# Substitutions in a minibinder against a bacterial response regulator

The starting design is a helical minibinder of 75 residues, modelled with its third and fourth helices against a helical face of the target, a bacterial response regulator.

Target sequence: MSTTRILLVEDDPLLRELVEMVLEVEGYSVACADNGAAGLEQAERDAFHLVILDLLMPVMDGMRFLEEFRRSAERRPPVLVLSASTTPDMTDRALRAGAAAVARKPIDQEELLGLVRSLLEREQSEAGTGNAGKSNGGA

Starting binder sequence: SKKRRKRFLKLAKKLDESEEANEEMREFLASLTDKEIIELFADLVENVEDEEDMRRYLRAAKFFRRELRKIRRAR

Folding the sequences together gives this model.
Amino acid sequence: MSTTRILLVEDDPLLRELVEMVLEVEGYSVACADNGAAGLEQAERDAFHLVILDLLMPVMDGMRFLEEFRRSAERRPPVLVLSASTTPDMTDRALRAGAAAVARKPIDQEELLGLVRSLLEREQSEAGTGNAGKSNGGA
Amino acid sequence: SKKRRKRFLKLAKKLDESEEANEEMREFLASLTDKEIIELFADLVENVEDEEDMRRYLRAAKFFRRELRKIRRAR
Repeated sequence: MSTTRILLVEDDPLLRELVEMVLEVEGYSVACADNGAAGLEQAERDAFHLVILDLLMPVMDGMRFLEEFRRSAERRPPVLVLSASTTPDMTDRALRAGAAAVARKPIDQEELLGLVRSLLEREQSEAGTGNAGKSNGGA
Repeated sequence: SKKRRKRFLKLAKKLDESEEANEEMREFLASLTDKEIIELFADLVENVEDEEDMRRYLRAAKFFRRELRKIRRAR
């Protein structure tokens, strides 16, 4: 019944549709935002298992998203950052701001899905173990 | 292929003009695997040159996603 929900924050309509399609083919449910502010609003209204964020929307908007998301103190899903530039400086800044991983554009579809799967498995294992551990503790 | 891309673009131009046009696109997409469809769309993105190409791409992509959701509900 419950489908894995992914938030895609991307202002390029061509890339947005392509990534959305790739994810939906794999069975994920995708919601889209075309800027960081809209993305933050959606993340406040709905629960997502993963956020995919295009850092170059413009660059400051993506970094602002990461900073705002981190400051929310509540449990937040992992953020996968997509960037046209993966210089060590840009990657390091994104990771320090709270990104769980950074991938280069143009993105290989198999690479994208591998990262998505890895992050979802890590998040679900940590979150589910915590919650499921309470029920299993009664055994 | 060029032939597959040409057929797709012709069908995409007619999308949502009639149920008959939509059925033609459904039959075309049904002849392809999901991987082939994604490769087709990725190829189209590389060949977008103007706003009309972009509109056709977006219309066709949204159509495919709607059809994909119908398939998931039926299963």

The binder covers a nonpolar strip formed by target Leu14, Leu18, Met21, Val22 and Val25, while its arginines pair with the adjoining target Glu17, Glu20 and Glu24. Nothing was measured: all structures and effects on binding come from computational prediction.

Each mutant is compared with the parent, the best design so far, and replaces it only if predicted to be better. Substituted residues always belong to the binder.

## Val48Tyr, Lys62Arg and Arg65Lys

In the parent, Val48 touches target Leu14, Lys62 grazes Glu17, and Arg65 forms salt bridges with Glu17, Glu20 and Glu24. The mutant is predicted to grip the target about as tightly. Tyr48 still meets Leu14, and Lys65 gives up Glu24, while binder Arg62 and Arg69 gain bridges to Glu17 and Glu20, respectively. The charge pairs seem merely redistributed, and the parent stays.

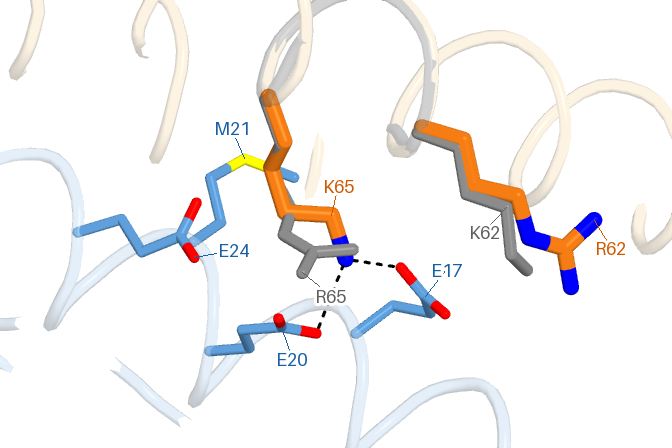
Arg65Lys and Lys62Arg near target Glu17, Glu20, Met21 and Glu24, with old side chains gray, new ones orange and target residues blue. These views use one predicted model apiece and draw its polar contacts as dashes; a bond that most other predictions lack is treated as absent in the text.

## Phe41Met, Tyr57Phe and Leu58His

Phe41 rests on target Met21, Tyr57 hydrogen-bonds to the backbone of Leu14 and Leu18, and Leu58 contacts Pro13 and Glu17. These substitutions likely make the binder neither tighter nor looser. Met41 keeps Met21, His58 hydrogen-bonds to Glu17, and Phe57 lies against Leu14, Glu17, Leu18 and Met21. The new contacts may offset the loss of the tyrosine hydroxyl.

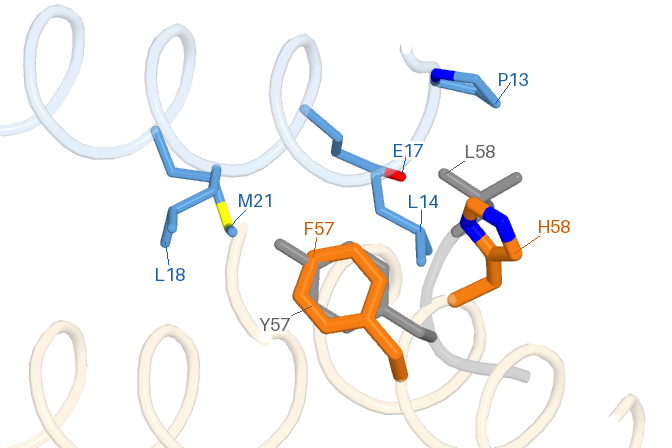
Tyr57Phe and Leu58His with target Pro13, Leu14, Glu17, Leu18 and Met21.

## Phe41Gly and Arg69Glu

Phe41 covers target Met21, and Arg69 pairs with Glu24. Predicted binding by this mutant trails far behind the parent's. The model cannot place it reliably. Glycine would leave Met21 exposed, and glutamate would set a negative charge beside an acidic surface, so either could be responsible.

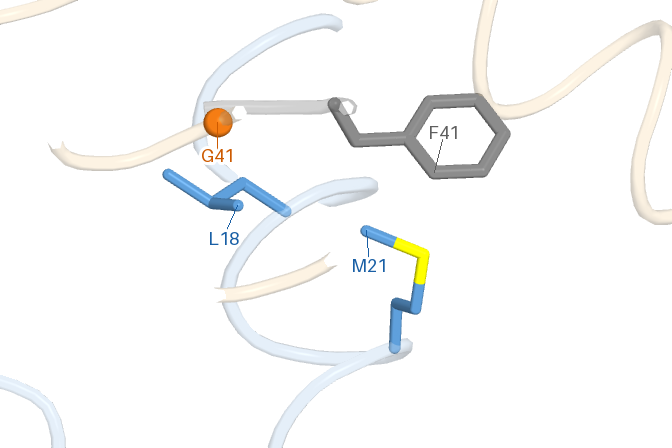
Phe41Gly beside target Leu18 and Met21.

## Lys62Met, Arg69Phe and Arg72Tyr

Arg69 bridges to target Glu24, whereas Lys62 only brushes Glu17 and Arg72 brushes Glu24, Gly27 and Tyr28. The substitutions make computed binding much weaker. No dependable binding arrangement emerges. All three remove positive charge facing the target's glutamates, which probably erodes the attraction between the surfaces.

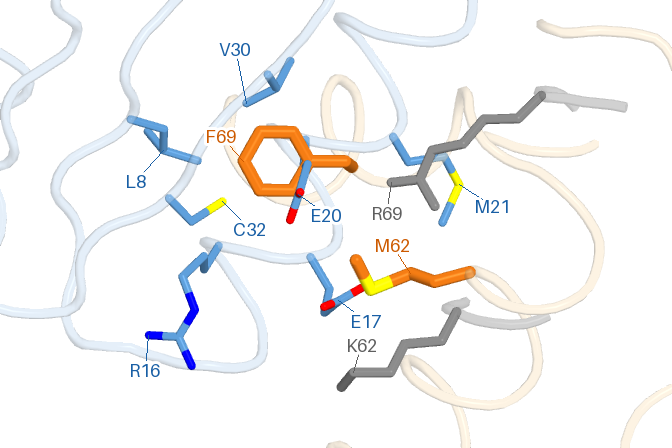
Arg69Phe and Lys62Met, laid onto the parent's pose, near target Arg16, Glu17, Glu20 and Met21.

## Phe41Ile and Val48Trp

Phe41 sits against target Met21, and Val48, in a loop, against Leu14. The modelled interface is plausibly far less stable after these substitutions. The mutant's position is uncertain, leaving no contacts to interpret. Branched isoleucine may fit where flexible methionine did only with difficulty, or tryptophan may be too large for the loop.

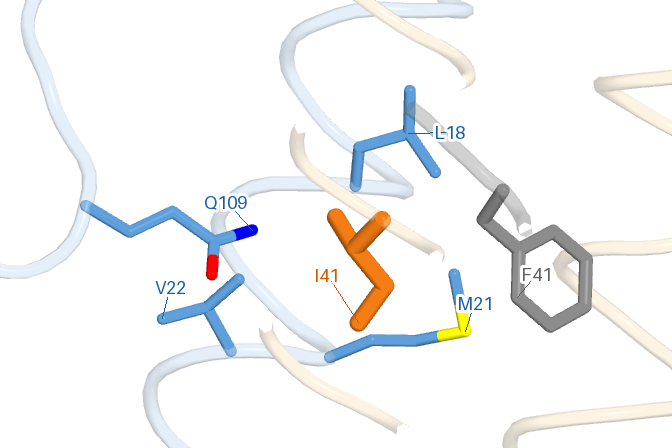
Phe41Ile with target Leu18, Met21, Val22 and Gln109.

## Lys35Tyr, Leu58Gly and Arg65Ala

Lys35 lies just within reach of target Glu110, Leu58 touches Pro13 and Glu17, and Arg65 bridges the glutamate cluster. Interaction with the target is expected to be strongly disfavoured in this mutant. It adopts no trustworthy pose. Alanine cannot form salt bridges, and glycine both removes packing and tends to destabilize helices; the losses may compound.

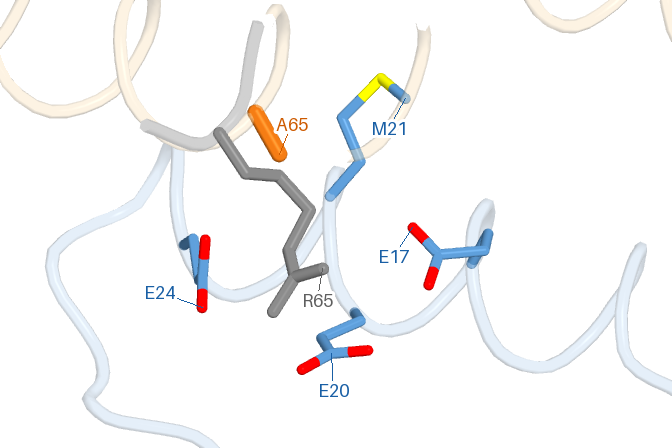
Arg65Ala, laid onto the parent's pose, facing target Glu17, Glu20, Met21 and Glu24.

## Glu27Ala, Met54Lys and Arg65Lys

Glu27, in the second helix, has no lasting target contact; Met54 touches target Leu14, and Arg65 pairs with Glu17, Glu20 and Glu24. This form of the binder is predicted to grip more tightly and becomes the parent.

Lys54 keeps Leu14. Lys65 bridges Glu17 and Glu20 and also leans on Met21, while binder Arg69 gains a bridge to Glu20, and Tyr57 and Leu58 withdraw from Glu17. Arg65Lys appeared earlier without benefit, so the higher net positive charge from the other substitutions may contribute on this acidic target.

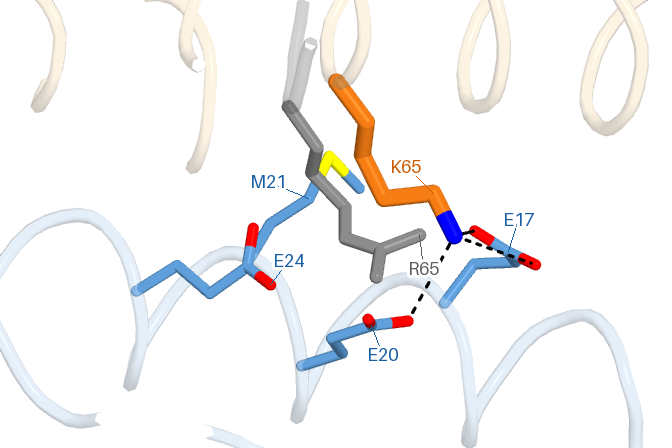
Arg65Lys with target Glu17, Glu20, Met21 and Glu24.

## Glu46Ile, Tyr57Val and Phe64Val

Glu46 skims target Pro106, Tyr57 contacts Leu14 and hydrogen-bonds to its backbone, and Phe64 lies on Met21. The substitutions likely make a looser binder than the parent. Ile46 settles against Pro106, and the valines still reach Leu14 and Met21. They probably fill less space than the rings did, however, and Val57 cannot make the side-chain hydrogen bond.

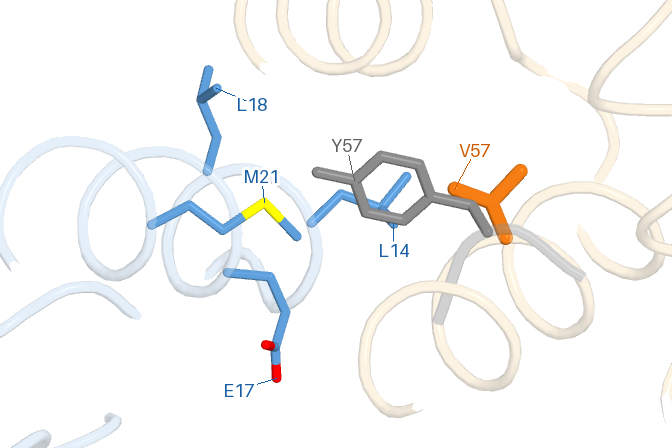
Tyr57Val with target Leu14, Glu17, Leu18 and Met21.

## Glu39Leu and Ala42Leu

Glu39 makes no persistent target contact, and Ala42 sits against target Leu18. Modelled binding by the mutant falls short of the parent's. Leu39 remains unengaged and Leu42 still meets Leu18; binder Leu58 regains Glu17, but Ile38 loses Val25. A larger side chain at 42 may lever the third helix away from the target.

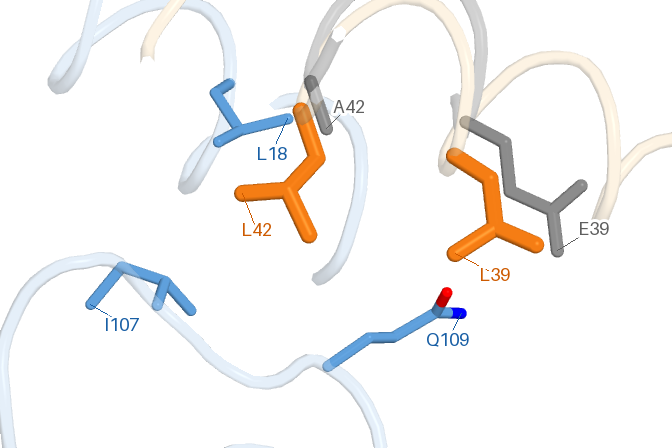
Ala42Leu and Glu39Leu near target Leu18, Ile107 and Gln109.

## Asp34Met, Ala61Leu and Lys65Gly

Asp34 touches target Val25, Ala61 touches Glu17 and Met21, and Lys65 bridges Glu17 and Glu20. The substitutions make predicted binding weaker. Met34 keeps Val25 and Leu61 extends to Leu14 and Leu18, but Gly65 engages nothing. Binder Ala42 also loses Leu18, and Tyr57 its hydrogen bond. The added contacts apparently cannot repay the lost salt bridges, and leucine may crowd its neighbours.

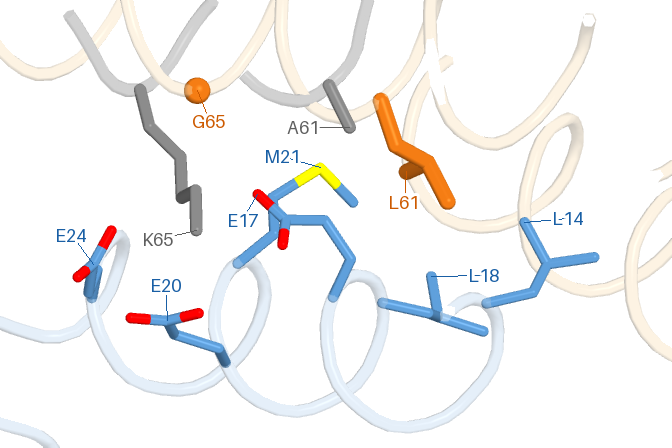
Ala61Leu and Lys65Gly with target Leu14, Glu17, Leu18, Glu20, Met21 and Glu24.

## Lys54Arg, Tyr57Phe and Leu68Ile

Lys54 and Tyr57 flank target Leu14, with Tyr57 bonded to its backbone, while Leu68 contacts Glu24 and Val25. The computed interface is plausibly much less stable. Arg54 adds a salt bridge to target Asp12, Phe57 loses the hydrogen bond, and Ile68 trades Glu24 for Met21. Phe57 was tolerated earlier, when it contacted more of the target, but these changes do not readily explain so large a drop.

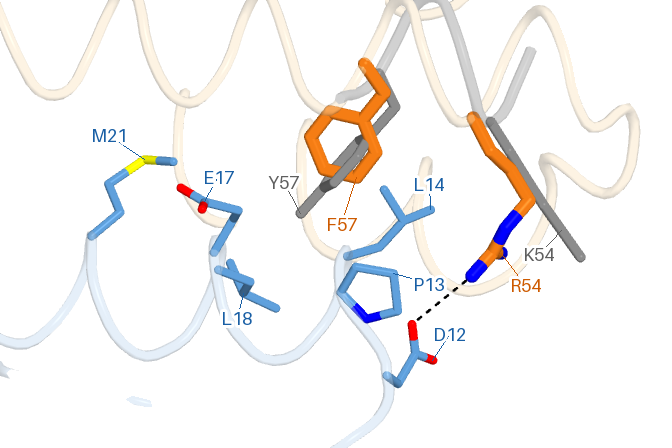
Tyr57Phe and Lys54Arg with target Asp12, Pro13, Leu14, Glu17 and Leu18.

## Phe8Ala and Val45Ile

Phe8, in the first helix, has no steady partner on the target, whereas Val45 contacts target Leu14 and Leu18. Interaction is expected to be favoured in this mutant, which becomes the parent.

Ile45 meets the same leucines with an extra methyl group. Binder Phe41 now also reaches Glu17 and Leu18, and Leu68 reaches Met21. Meanwhile Ile38 loses Gln109, Tyr57 its hydrogen bond and Arg69 its bridge to Glu20. Closer nonpolar packing may outweigh these losses, although an indirect effect of Ala8 cannot be excluded.

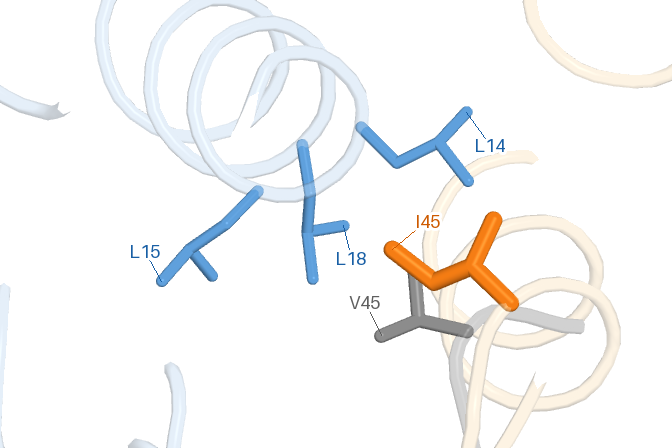
Val45Ile with target Leu14, Leu15 and Leu18.

## Tyr57Met, Arg73Ala and Arg75Gln

Tyr57 lies on target Leu14, Arg73 has no regular contact, and Arg75 just brushes Val25. The mutant is predicted to grip far less tightly. Met57 retains Leu14, but binder Phe41 loses Glu17 and Leu18, and Ala61 loses Glu17, despite new contacts by Leu58 and Arg69. The ring at 57 may support neighbouring packing, and the lost positive charge may also matter.

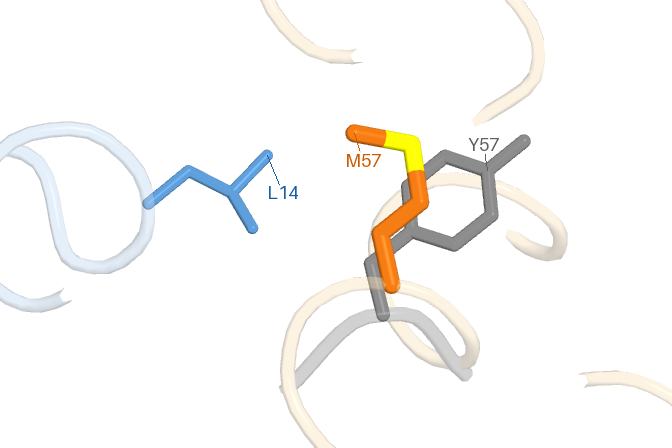
Tyr57Met beside target Leu14.

## Asn22Glu and Asp34Thr

Asn22 makes no stable target contact, and Asp34 touches target Val25. These substitutions likely make a much looser binder. Glu22 stays unengaged, Thr34 keeps Val25, and binder Arg69 gains a bridge to Glu24. The contacts do not account for the decline.

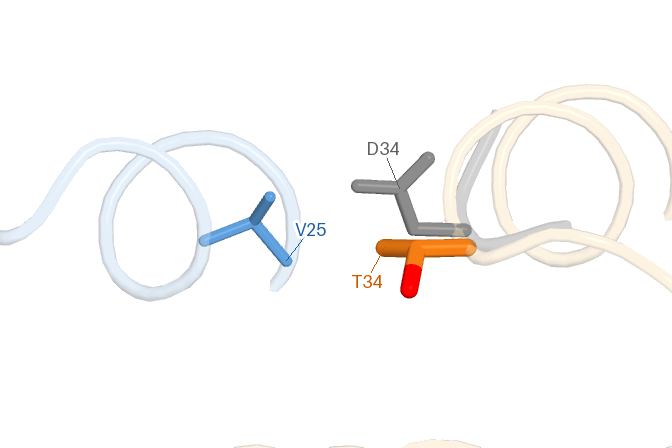
Asp34Thr beside target Val25.

## Ile38Ser and Ala61Gly

Ile38 spans target Met21, Val22 and Val25, and Ala61 abuts Glu17. Predicted binding falls far below the parent's. The model finds no convincing placement. Small, polar serine would uncover a hydrophobic patch, while glycine could loosen the fourth helix.

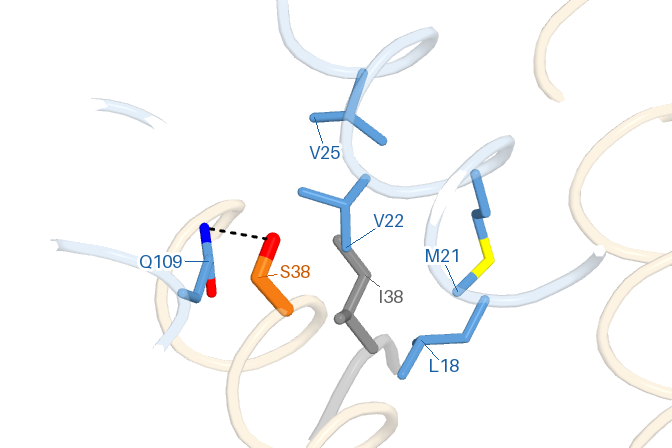
Ile38Ser with target Leu18, Met21, Val22, Val25 and Gln109.

## Ile45Val and Leu58Gln

Ile45 contacts target Leu14 and Leu18, and Leu58 contacts Pro13 and Leu14. The pair makes modelled binding much weaker. Val45 still reaches both leucines, but Gln58 keeps only Pro13. Thinner cover around Leu14 is a likely cause, and new bridges from binder Arg69 to Glu20 and Glu24 do not compensate.

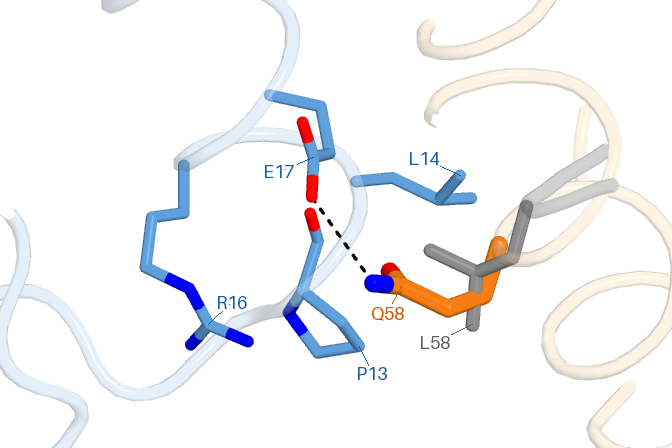
Leu58Gln with target Pro13, Leu14, Arg16 and Glu17.

## Ile45Val and Tyr57Phe

Ile45 and Tyr57 both touch target Leu14, and Ile45 also touches Leu18. The predicted interface is plausibly far less stable. Both replacements keep these partners, but binder Phe41 loses Glu17 and Leu18, and Lys65 loses Met21, with some gains along the fourth helix. This partly reverses the packing that arrived with Ile45, suggesting that its extra methyl matters, though Phe57 may share responsibility.

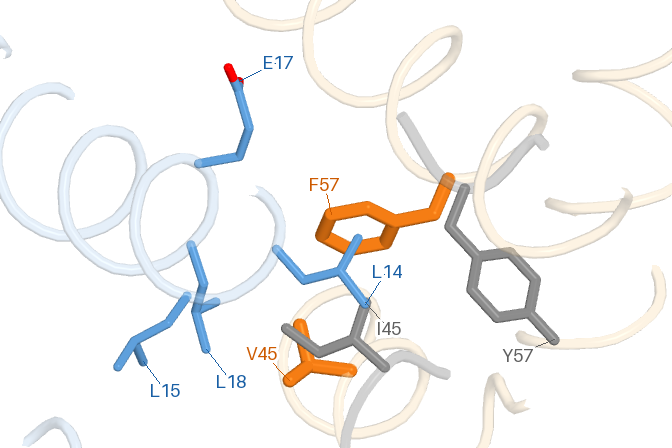
Ile45Val and Tyr57Phe with target Leu14, Leu15, Glu17 and Leu18.

## Phe41Glu and Leu68Met

Phe41 lies across target Glu17, Leu18 and Met21, and Leu68 across Met21 and Val25. Interaction is expected to be heavily disfavoured. No reliable complex is obtained. Glutamate would bury a charge among nonpolar residues and close to Glu17, probably a greater disturbance than the conservative change to methionine.

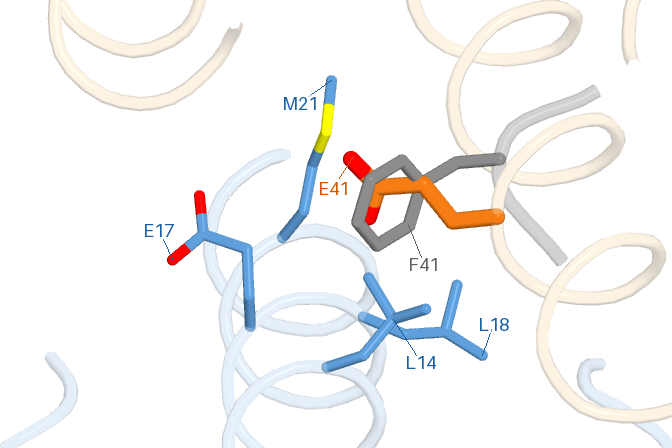
Phe41Glu with target Leu14, Glu17, Leu18 and Met21.

## Lys54Glu and Tyr57Trp

Lys54 and Tyr57 both rest against target Leu14. The mutant is predicted to grip about as tightly as the parent, which is retained. Trp57 keeps Leu14, and Glu54 touches Pro13 and Leu14 but approaches the like-charged Asp12. Binder Val48 gains Leu14 and Lys35 bridges to Glu110, perhaps offsetting the repulsion. Positive charge at 54 thus seems dispensable in this combination.

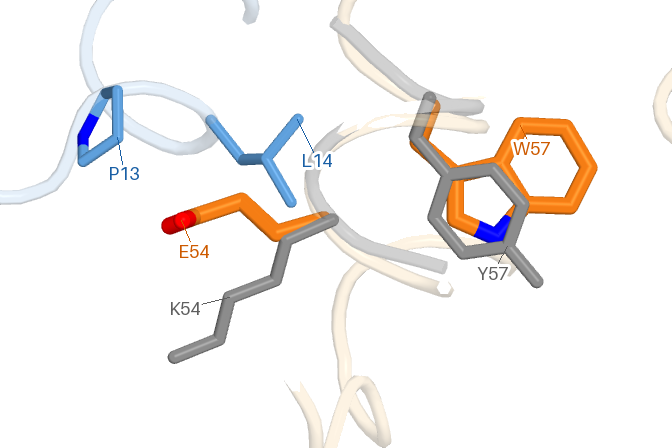
Lys54Glu and Tyr57Trp with target Pro13 and Leu14.

## The final design and the target's preferences

The best design carries Glu27Ala, Met54Lys and Arg65Lys together with Phe8Ala and Val45Ile. It is predicted to bind far better than the starting design, with a confidently modelled interface.

Final binder sequence: SKKRRKRALKLAKKLDESEEANEEMRAFLASLTDKEIIELFADLIENVEDEEDKRRYLRAAKFFKRELRKIRRAR

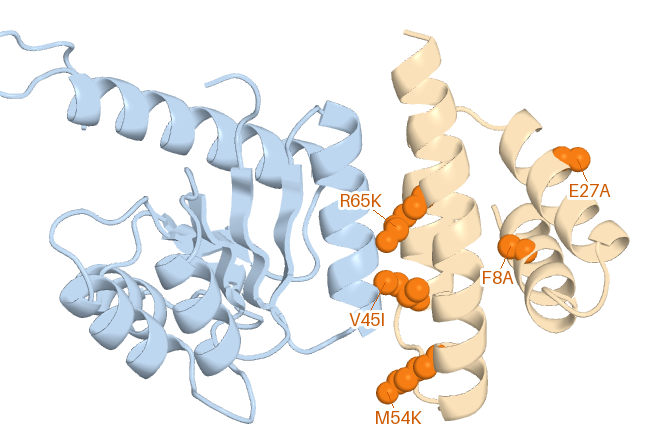
The final complex, with the target pale blue, the binder pale orange and side chains that differ from the start as orange spheres.

Because substitutions came in groups, preferences at single positions are inferences. The predictions favour close hydrophobic cover of the target's nonpolar strip. Binder Ile38, Phe41, Phe64 and Leu68 surround target Met21, with Ile38 and Leu68 extending to Val25. Ile45 covers target Leu14 and Leu18, helped at Leu14 by Leu58 and a large aromatic at 57, either tyrosine or possibly tryptophan. Alanine appears to suit the close approaches at 42 and 61, while 54 accepts varied long side chains.

Along the acidic edge, the predictions favour lysine or arginine at binder position 65, facing target Glu17 and Glu20, with further positive charge nearby at 69 and 72. They disfavour stripping those charges, placing glycine in the contacting helices, or putting small or charged residues at 38 and 41. Extra salt bridges do not appear to rescue a design whose nonpolar packing has been thinned.